The target is a four helix bundle protein from Verrucomicrobiota, possibly a single domain of it.

Target sequence: MEKPPLQTFVTWQKAVRLAAHLYRLSWAEEHRPQGEDLRREAMHLACAIAVAQVATPPDPSDWEMPLGGCAELYTRLHVAELSGALTEREARGLLGQCEELERHLQGVRRTPTRTAGPGADTTNGAWPAPRPRLRG

Starting binder: MTIKELRKKFLEEMKKYEKIVAKIAADDEKNGGNSDDFLSAIAKVIAKMAKPVVKYLSEVRKKLS

Computed backbone of the complex, before any changes:
């Protein structure tokens, strides 16, 4: 029997959307290596979240690697804005997604249910339009 | 296999997935972008990447313990 698909895990969904966002950005030629690095780091972050979610038995310390990866990506996004690789608008959007992802990661570590922070994911006004649960 | 060899093999496998994601993104942009198919396709590749990551971390942990 297969484990439930990750597509129902809101925190993972947010990380996937952040990575997808970076893959849709256009990078000036001089900034393309930095853009490729950001894309790779975002994909690795989404993978780290998937690893933490599927780990058995569950342990709050499993989330330290995703939290560290999120902090690294956040820092790199600031560097990209300061270096001109991202416009102010692009950086604001990506940094916001990263901040929201961090809040969800902190919530998952503190409360080992699927809910990040206080309350259900339906109260957060999710960036994507996910279908995180079955009606039943 | 040494940790250095494990890392090299792991990074080569990750590069293959990164190229697949990049191709999906390029194809989606040619077709107008912003489709639900794009996010679903990206999500499937990232989910597949998680298994090699788990294997790599498990193997490294064994060699360090």
């Amino acid at each position: 029997m297969e484990k439930p698909p990750l597509q129902t895990f809101v925190t993972w969904q947010k990380a996937v959307r952040l990575a997808a966002h970076l893959y849709r950005l256009s990078w000036a030629e001089e900034h393309r290596p930095q853009g490729e690095d950001l894309r790779r780091e975002a994909m690795h972050l989404a993978c780290a979240i998937a690893v933490a979610q599927v780990a058995t038995p569950p342990d709050p310390s499993d989330w330290e690697m995703p939290l560290g990866g999120c902090a690294e990506l956040y820092t790199r996004l600031h560097v990209a804005e300061l270096s001109g690789a991202l416009t102010e608008r692009e950086a604001r959007g990506l940094l916001g997604q990263c901040e929201e992802l961090e809040r969800h990661l902190q919530g998952v570590r503190r409360t080992p249910t699927r809910t990040a922070g206080p309350g259900a994911d339906t109260t957060n006004g999710a960036w994507p339009a996910p279908r995180p649960r079955l009606r039943g | 296999m040494t940790i250095k060899e494990l890392r090299k093999k792991f990074l080569e496998e990750m590069k293959k997935y990164e190229k697949i994601v990049a191709k999906i993104a390029a194809d989606d942009e040619k077709n107008g972008g912003n489709s639900d198919d794009f996010l679903s396709a990206i999500a499937k590749v990232i989910a597949k990447m998680a298994k090699p990551v788990v294997k790599y971390l498990s193997e490294v942990r064994k060699k360090l313990s």

All structures and outcomes here are unverified computational predictions, not measurements.

The E18N/N34D mutant was predicted to bind worse than the starting design, the first incumbent. The binder's Glu18 had lain against target Arg40 and Met43 and hydrogen-bonded to His44, while loop residue Asn34 only grazed target Arg24. The mutant could not be placed reliably. The shorter, neutral Asn18 may have been unable to replace glutamate, although Asp34 could also have contributed.

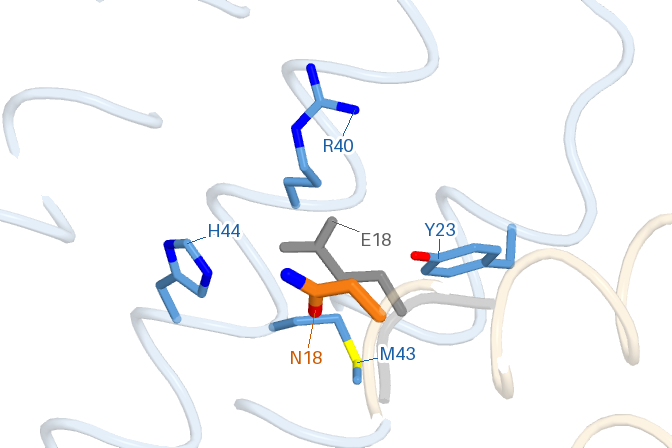
E18N near target Tyr23, Arg40, Met43 and His44, with the old side chain gray, the new one orange and the target blue. Throughout, dashed lines are the polar contacts of just the one model drawn; the text goes by what most predictions agree on, which may be fewer bonds.

With V21L/A43E/I46L, the binder was expected to hold about as firmly as the incumbent, which stayed. Leu21 kept valine's contacts with target Tyr23 and Met43, and Glu43 extended alanine's contact with target Trp12 to Val16. Leu46 kept target Val16 but traded Trp12 and Ala46 for Met43. Gains and losses may have cancelled.

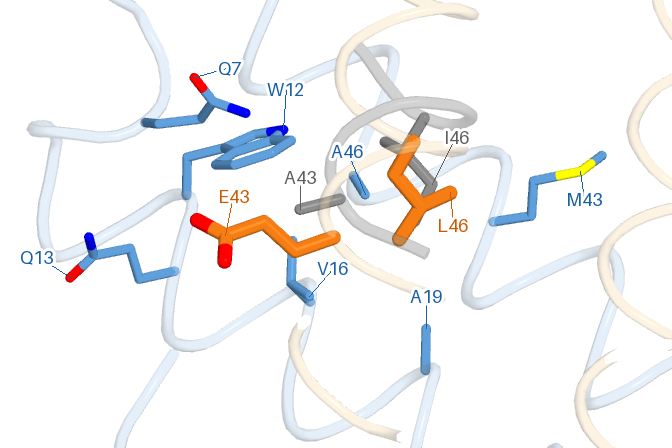
I46L and A43E among target Trp12, Val16, Met43 and Ala46.

Y17A/E18K/V21A was predicted to associate less readily than the incumbent, and gave no dependable pose. Tyr17 had only brushed target Met43, whereas Val21 had rested on it and on Tyr23. Lys18 reversed the charge beside target Arg40, so repulsion was plausible, but the two truncations confounded that reading.

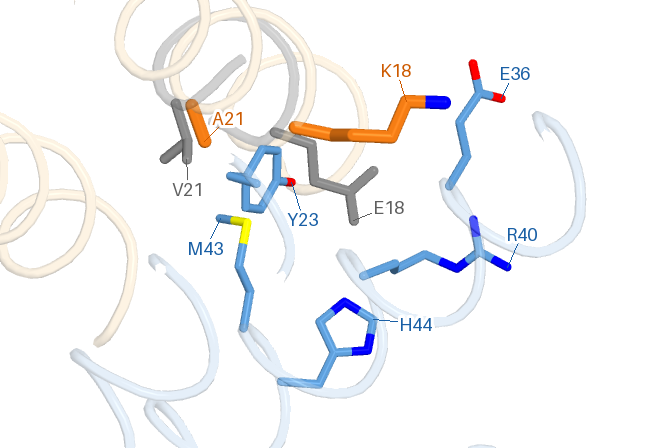
E18K and V21A laid onto the earlier pose, near target Tyr23, Arg40, Met43 and His44.

For E18V/D28N, modelled association was disfavored, again without a trustworthy pose. Valine could not make Glu18's hydrogen bond to target His44, and neutral Asn28 could not make Asp28's salt bridge to target Arg24. Either loss might have unseated the first helix.

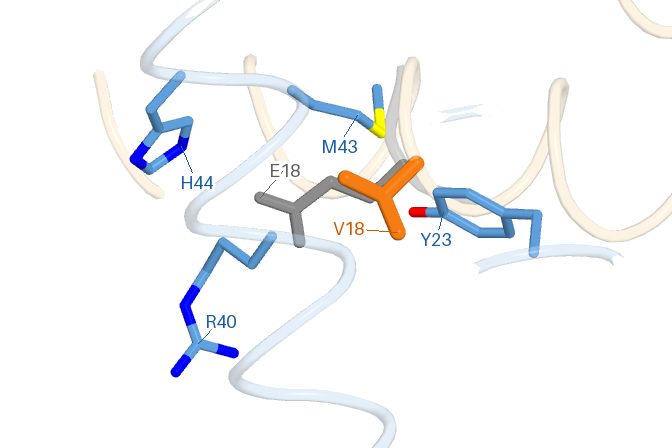
E18V laid onto the earlier pose, beside target Arg40, Met43 and His44.

Set against the incumbent, E18M/D28N/L57I was inferior in predicted binding, and its placement was uncertain. Methionine offered glutamate's reach without its carboxylate, Asp28's charge was removed again, and Leu57 had made only glancing contact with target Val51. Every Glu18 substitution had lost the pose, which suggested a need for the acid, though none was tested alone.

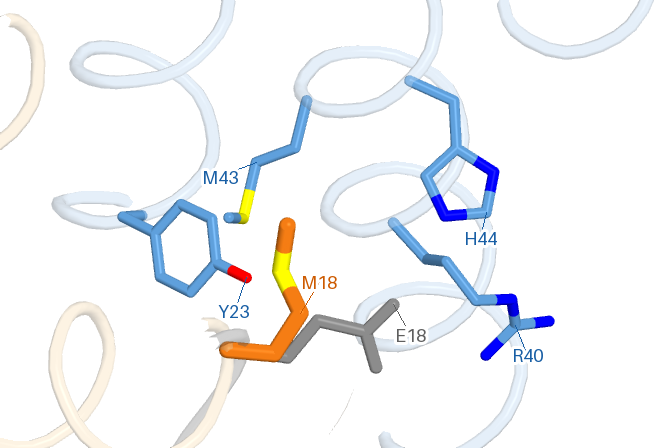
E18M laid onto the earlier pose, beside target Arg40, Met43 and His44.

With A43E/V53S/V54I, the binder was predicted to hold far more firmly, and it became the incumbent. Glu43 lay across target Gln7, Trp12 and Val16, where alanine had reached only Trp12. Ser53 largely withdrew from target Val51, while the bigger Ile54 covered both Val51 and Val54 of the target. Binder Leu57 also settled onto that Val51. A43E had already appeared in a neutral mutant, so improved packing around positions 53 and 54 may have mattered too.

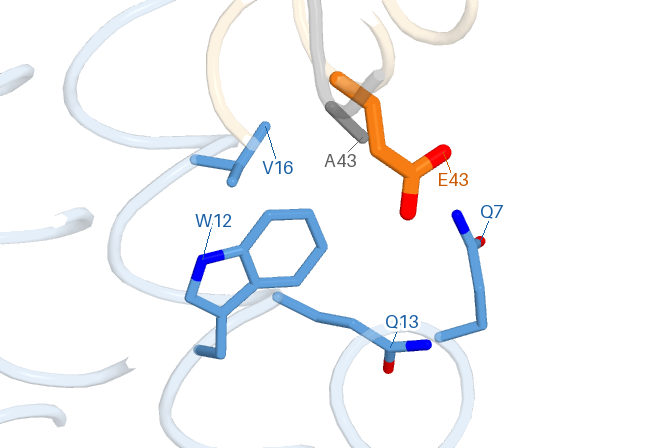
A43E beside target Gln7, Trp12, Gln13 and Val16.

G33M/K51T was expected to associate more readily and was carried forward. In the loop, Gly33 had scarcely met target Arg24, but Met33 formed a backbone hydrogen bond with it. Binder Ser35 also bonded to that arginine, and binder Ile42 gained target Ala20. Neither Lys51 nor Thr51 made lasting contact, so a better-seated loop was the likelier explanation.

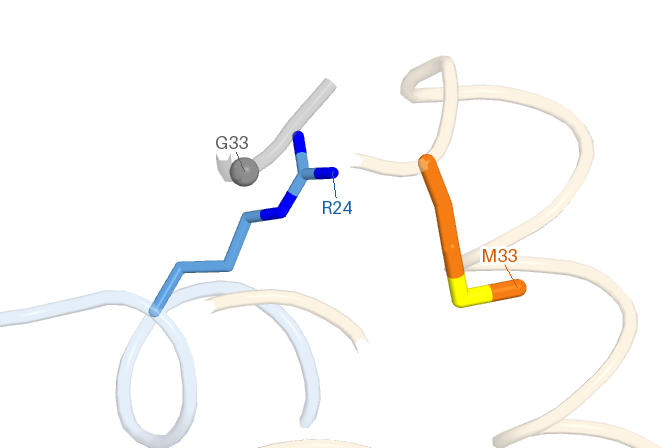
G33M beside target Arg24, with the old binder laid onto the new pose.

For D28A/R61H, predicted association was less favorable than for the incumbent. Two salt bridges disappeared, from binder Asp28 to target Arg24 and from binder Arg61 to target Asp62, and neither replacement kept a steady contact. The newly gained Ser35 and Ile42 contacts went too. These charge pairs probably secured opposite ends of the interface.

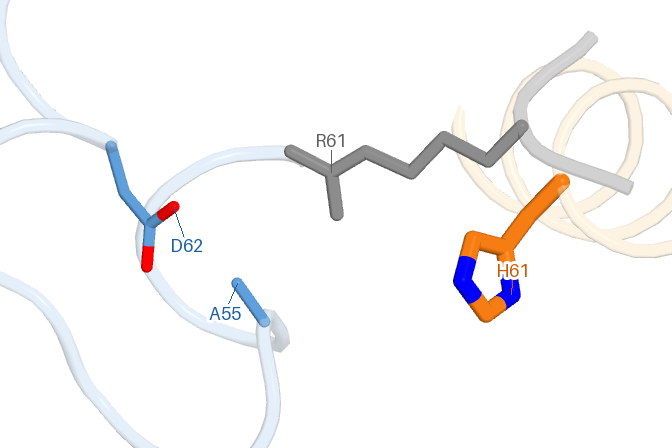
R61H near target Ala55 and Asp62.

I42M/I46L/A50S also proved inferior in the model. Met42 spread from target Ala20 onto Ala19 and Tyr23, but Leu46 gave up target Trp12, as it had before. Ser50, like alanine, made only light contacts, and it brought a hydroxyl into mostly nonpolar surroundings. That hydroxyl or the lost tryptophan packing may have outweighed methionine's reach.

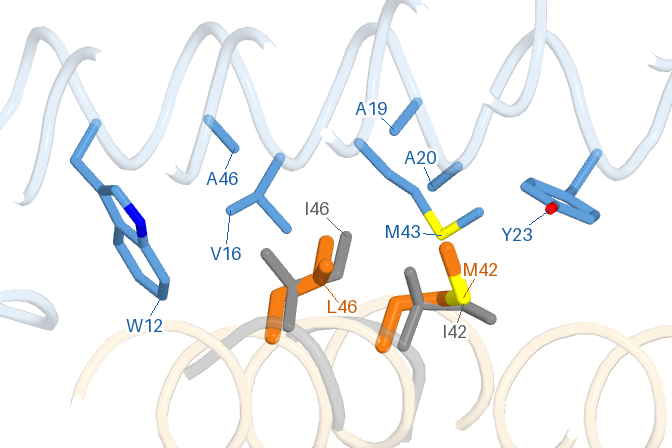
I46L and I42M among target Trp12, Val16, Ala19, Ala20 and Tyr23.

With V21A/L57V, the predicted hold was firmer, making this the incumbent. Both smaller side chains kept their partners, Ala21 on target Tyr23 and Met43, and Val57 on target Val51. Elsewhere, binder Met14 reached target His44, Phe38 reached target Tyr23, and Glu43 hydrogen-bonded to target Gln13. Less bulk perhaps let the helices seat better. This also shifted suspicion away from V21A in the earlier Y17A/E18K/V21A mutant.

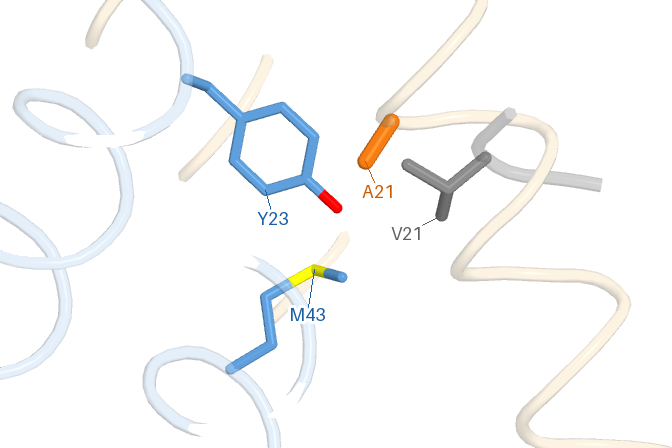
V21A beside target Tyr23 and Met43.

L39H/A47L/S58R was predicted to associate more readily still and took over. Leu47 touched target Leu6, Gln7 and Trp12, whereas alanine had met only Trp12. His39 rested on target Val16 instead of leucine's partner, Arg17, and Arg58 just grazed target Val54, where serine had no stable contact. Filling the hydrophobic space beside the tryptophan was a plausible source of the gain, though it was not isolated.

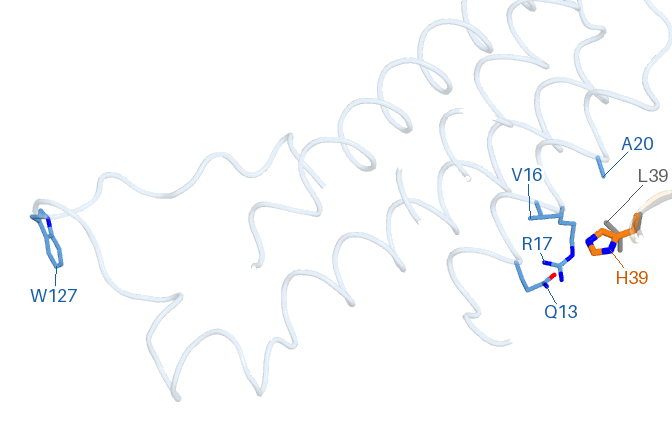
L39H near target Gln13, Val16, Arg17 and Ala20.

For I42V/E43F/L47V, modelled association was strongly disfavored. Val42 lost target Tyr23, which isoleucine had by then reached, and Val47 lost target Leu6 and Gln7. Phe43 covered target Gln7, Trp12 and Val16 but could not keep glutamate's hydrogen bond to Gln13. The ring evidently did not make up for that bond and two shortened side chains.

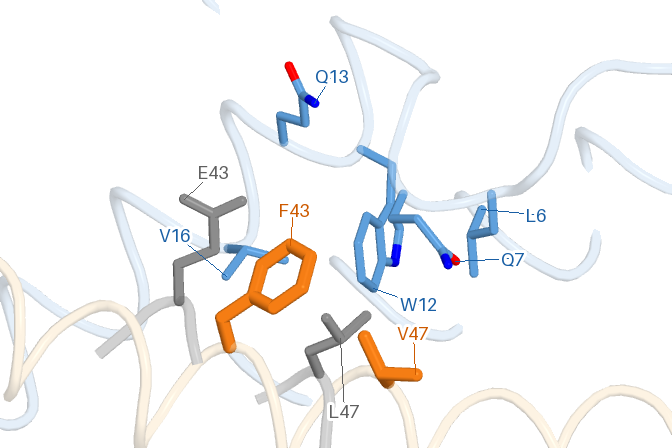
E43F and L47V among target Leu6, Gln7, Trp12, Gln13 and Val16.

Against the same incumbent, E43W/R58I was inferior in predicted binding. Trp43 made the same contacts as phenylalanine and likewise lacked the Gln13 bond, while Ile58 lost arginine's slight touch on target Val54. Binder Leu47 came off target Leu6 and Gln7, and His39 came off target Val16, suggesting that the indole crowded its neighbors.

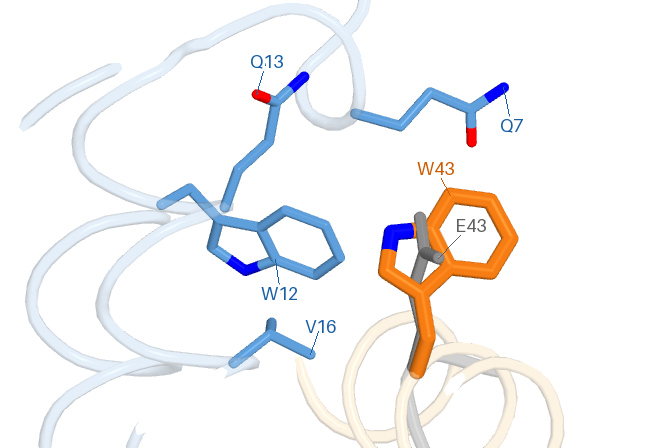
E43W beside target Gln7, Trp12, Gln13 and Val16.

With M14F/M49K, the binder was expected to hold far less firmly. Met14, by then on target Cys47, gave way to a phenylalanine on target Arg40 and His44, and binder Glu18 lost target Met43. Lys49 kept methionine's contact with that Met43 and added Cys47, but put a charge on a nonpolar patch. Burying the charge or crowding Glu18 could explain the drop, despite new contacts elsewhere.

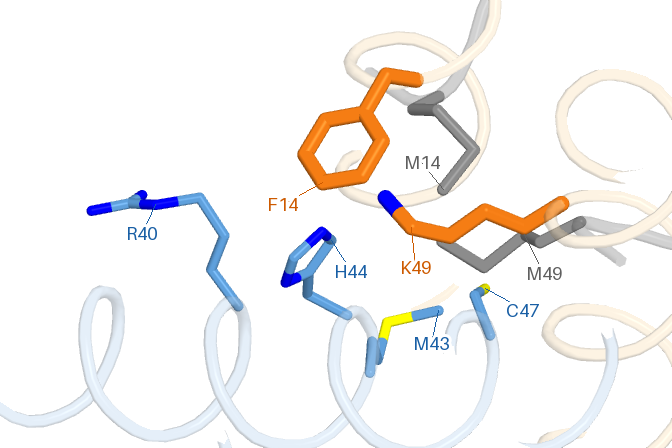
M49K and M14F among target Arg40, Met43, His44 and Cys47.

D28Q/I46Y/S53Y was predicted to associate less readily, even though both tyrosines added contacts. Tyr46 left target Trp12 but gained Ala19, Ala46 and a hydrogen bond to Tyr23. Tyr53 pressed on target Cys47 and Val51, which serine had only skimmed, and bonded to target His44, while binder Glu18 lost its own bond there. Gln28 gave up the salt bridge to target Arg24. The new contacts apparently did not repay those they replaced.

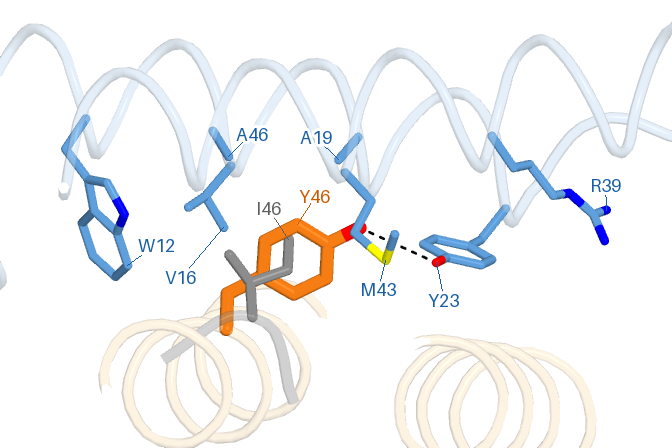
I46Y among target Trp12, Val16, Ala19, Tyr23, Met43 and Ala46.

For F38M/I54L, predicted association fell far below the incumbent's. Met38 kept phenylalanine's partners, target Ala20, Tyr23 and Arg24, yet binder Asp28 and Ser35 both lost their bonds to that arginine. The ring may have helped position it. Leu54 retained target Val54 but lost Val51, so either mutation could have been responsible.

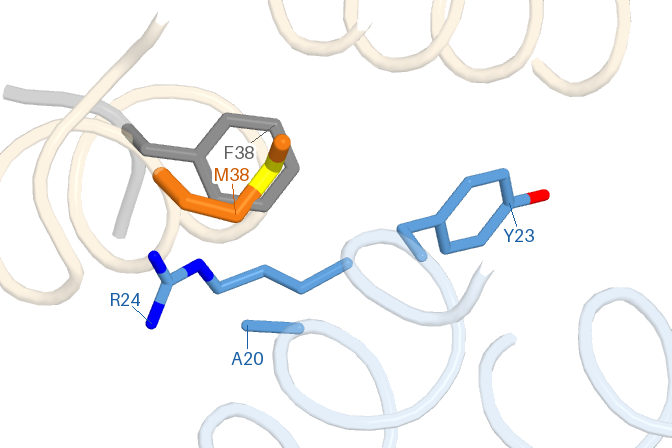
F38M beside target Ala20, Tyr23 and Arg24.

The best design was therefore the one reached with L39H/A47L/S58R, which also carried A43E/V53S/V54I, G33M/K51T and V21A/L57V. It was predicted to bind far better than the start, with a confidently modelled interface.

Final binder: MTIKELRKKFLEEMKKYEKIAAKIAADDEKNGMNSDDFHSAIEKVILKMATPSIKYVREVRKKLS

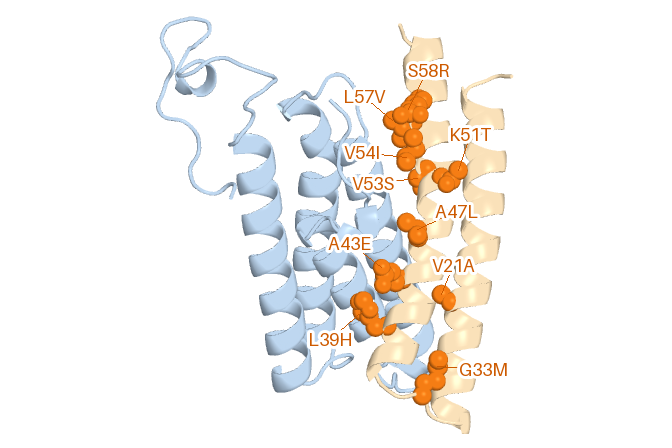
The final complex, with the target pale blue, the binder pale orange and side chains that differ from the start as orange spheres.

The predictions favored a nonpolar interface held by a few polar anchors, though every mutation was judged in combination. Those anchors were binder Glu18 at target His44 and Arg40, Glu43 at target Gln13, and Arg61 at target Asp62, plus Asp28, Ser35 and a backbone bond at position 33 converging on target Arg24.

For packing, the preferred binder had Phe38 and Ile42 over target Ala20 and Tyr23, Ile46 and Leu47 around target Trp12, and Ile54 across target Val51 and Val54. Flexible Met14 and Met49 suited the patch at target Cys47 and Met43, while small side chains sufficed at binder positions 21, 53 and 57.

The model disfavored mutants that removed the acids at binder positions 18 or 28, shortened 42 and 47, put a charge at 49, swapped Phe38 and Ile54 for other hydrophobes, or introduced aromatics at 14, 43, 46 or 53. Extra contacts tended not to help when an existing anchor was lost.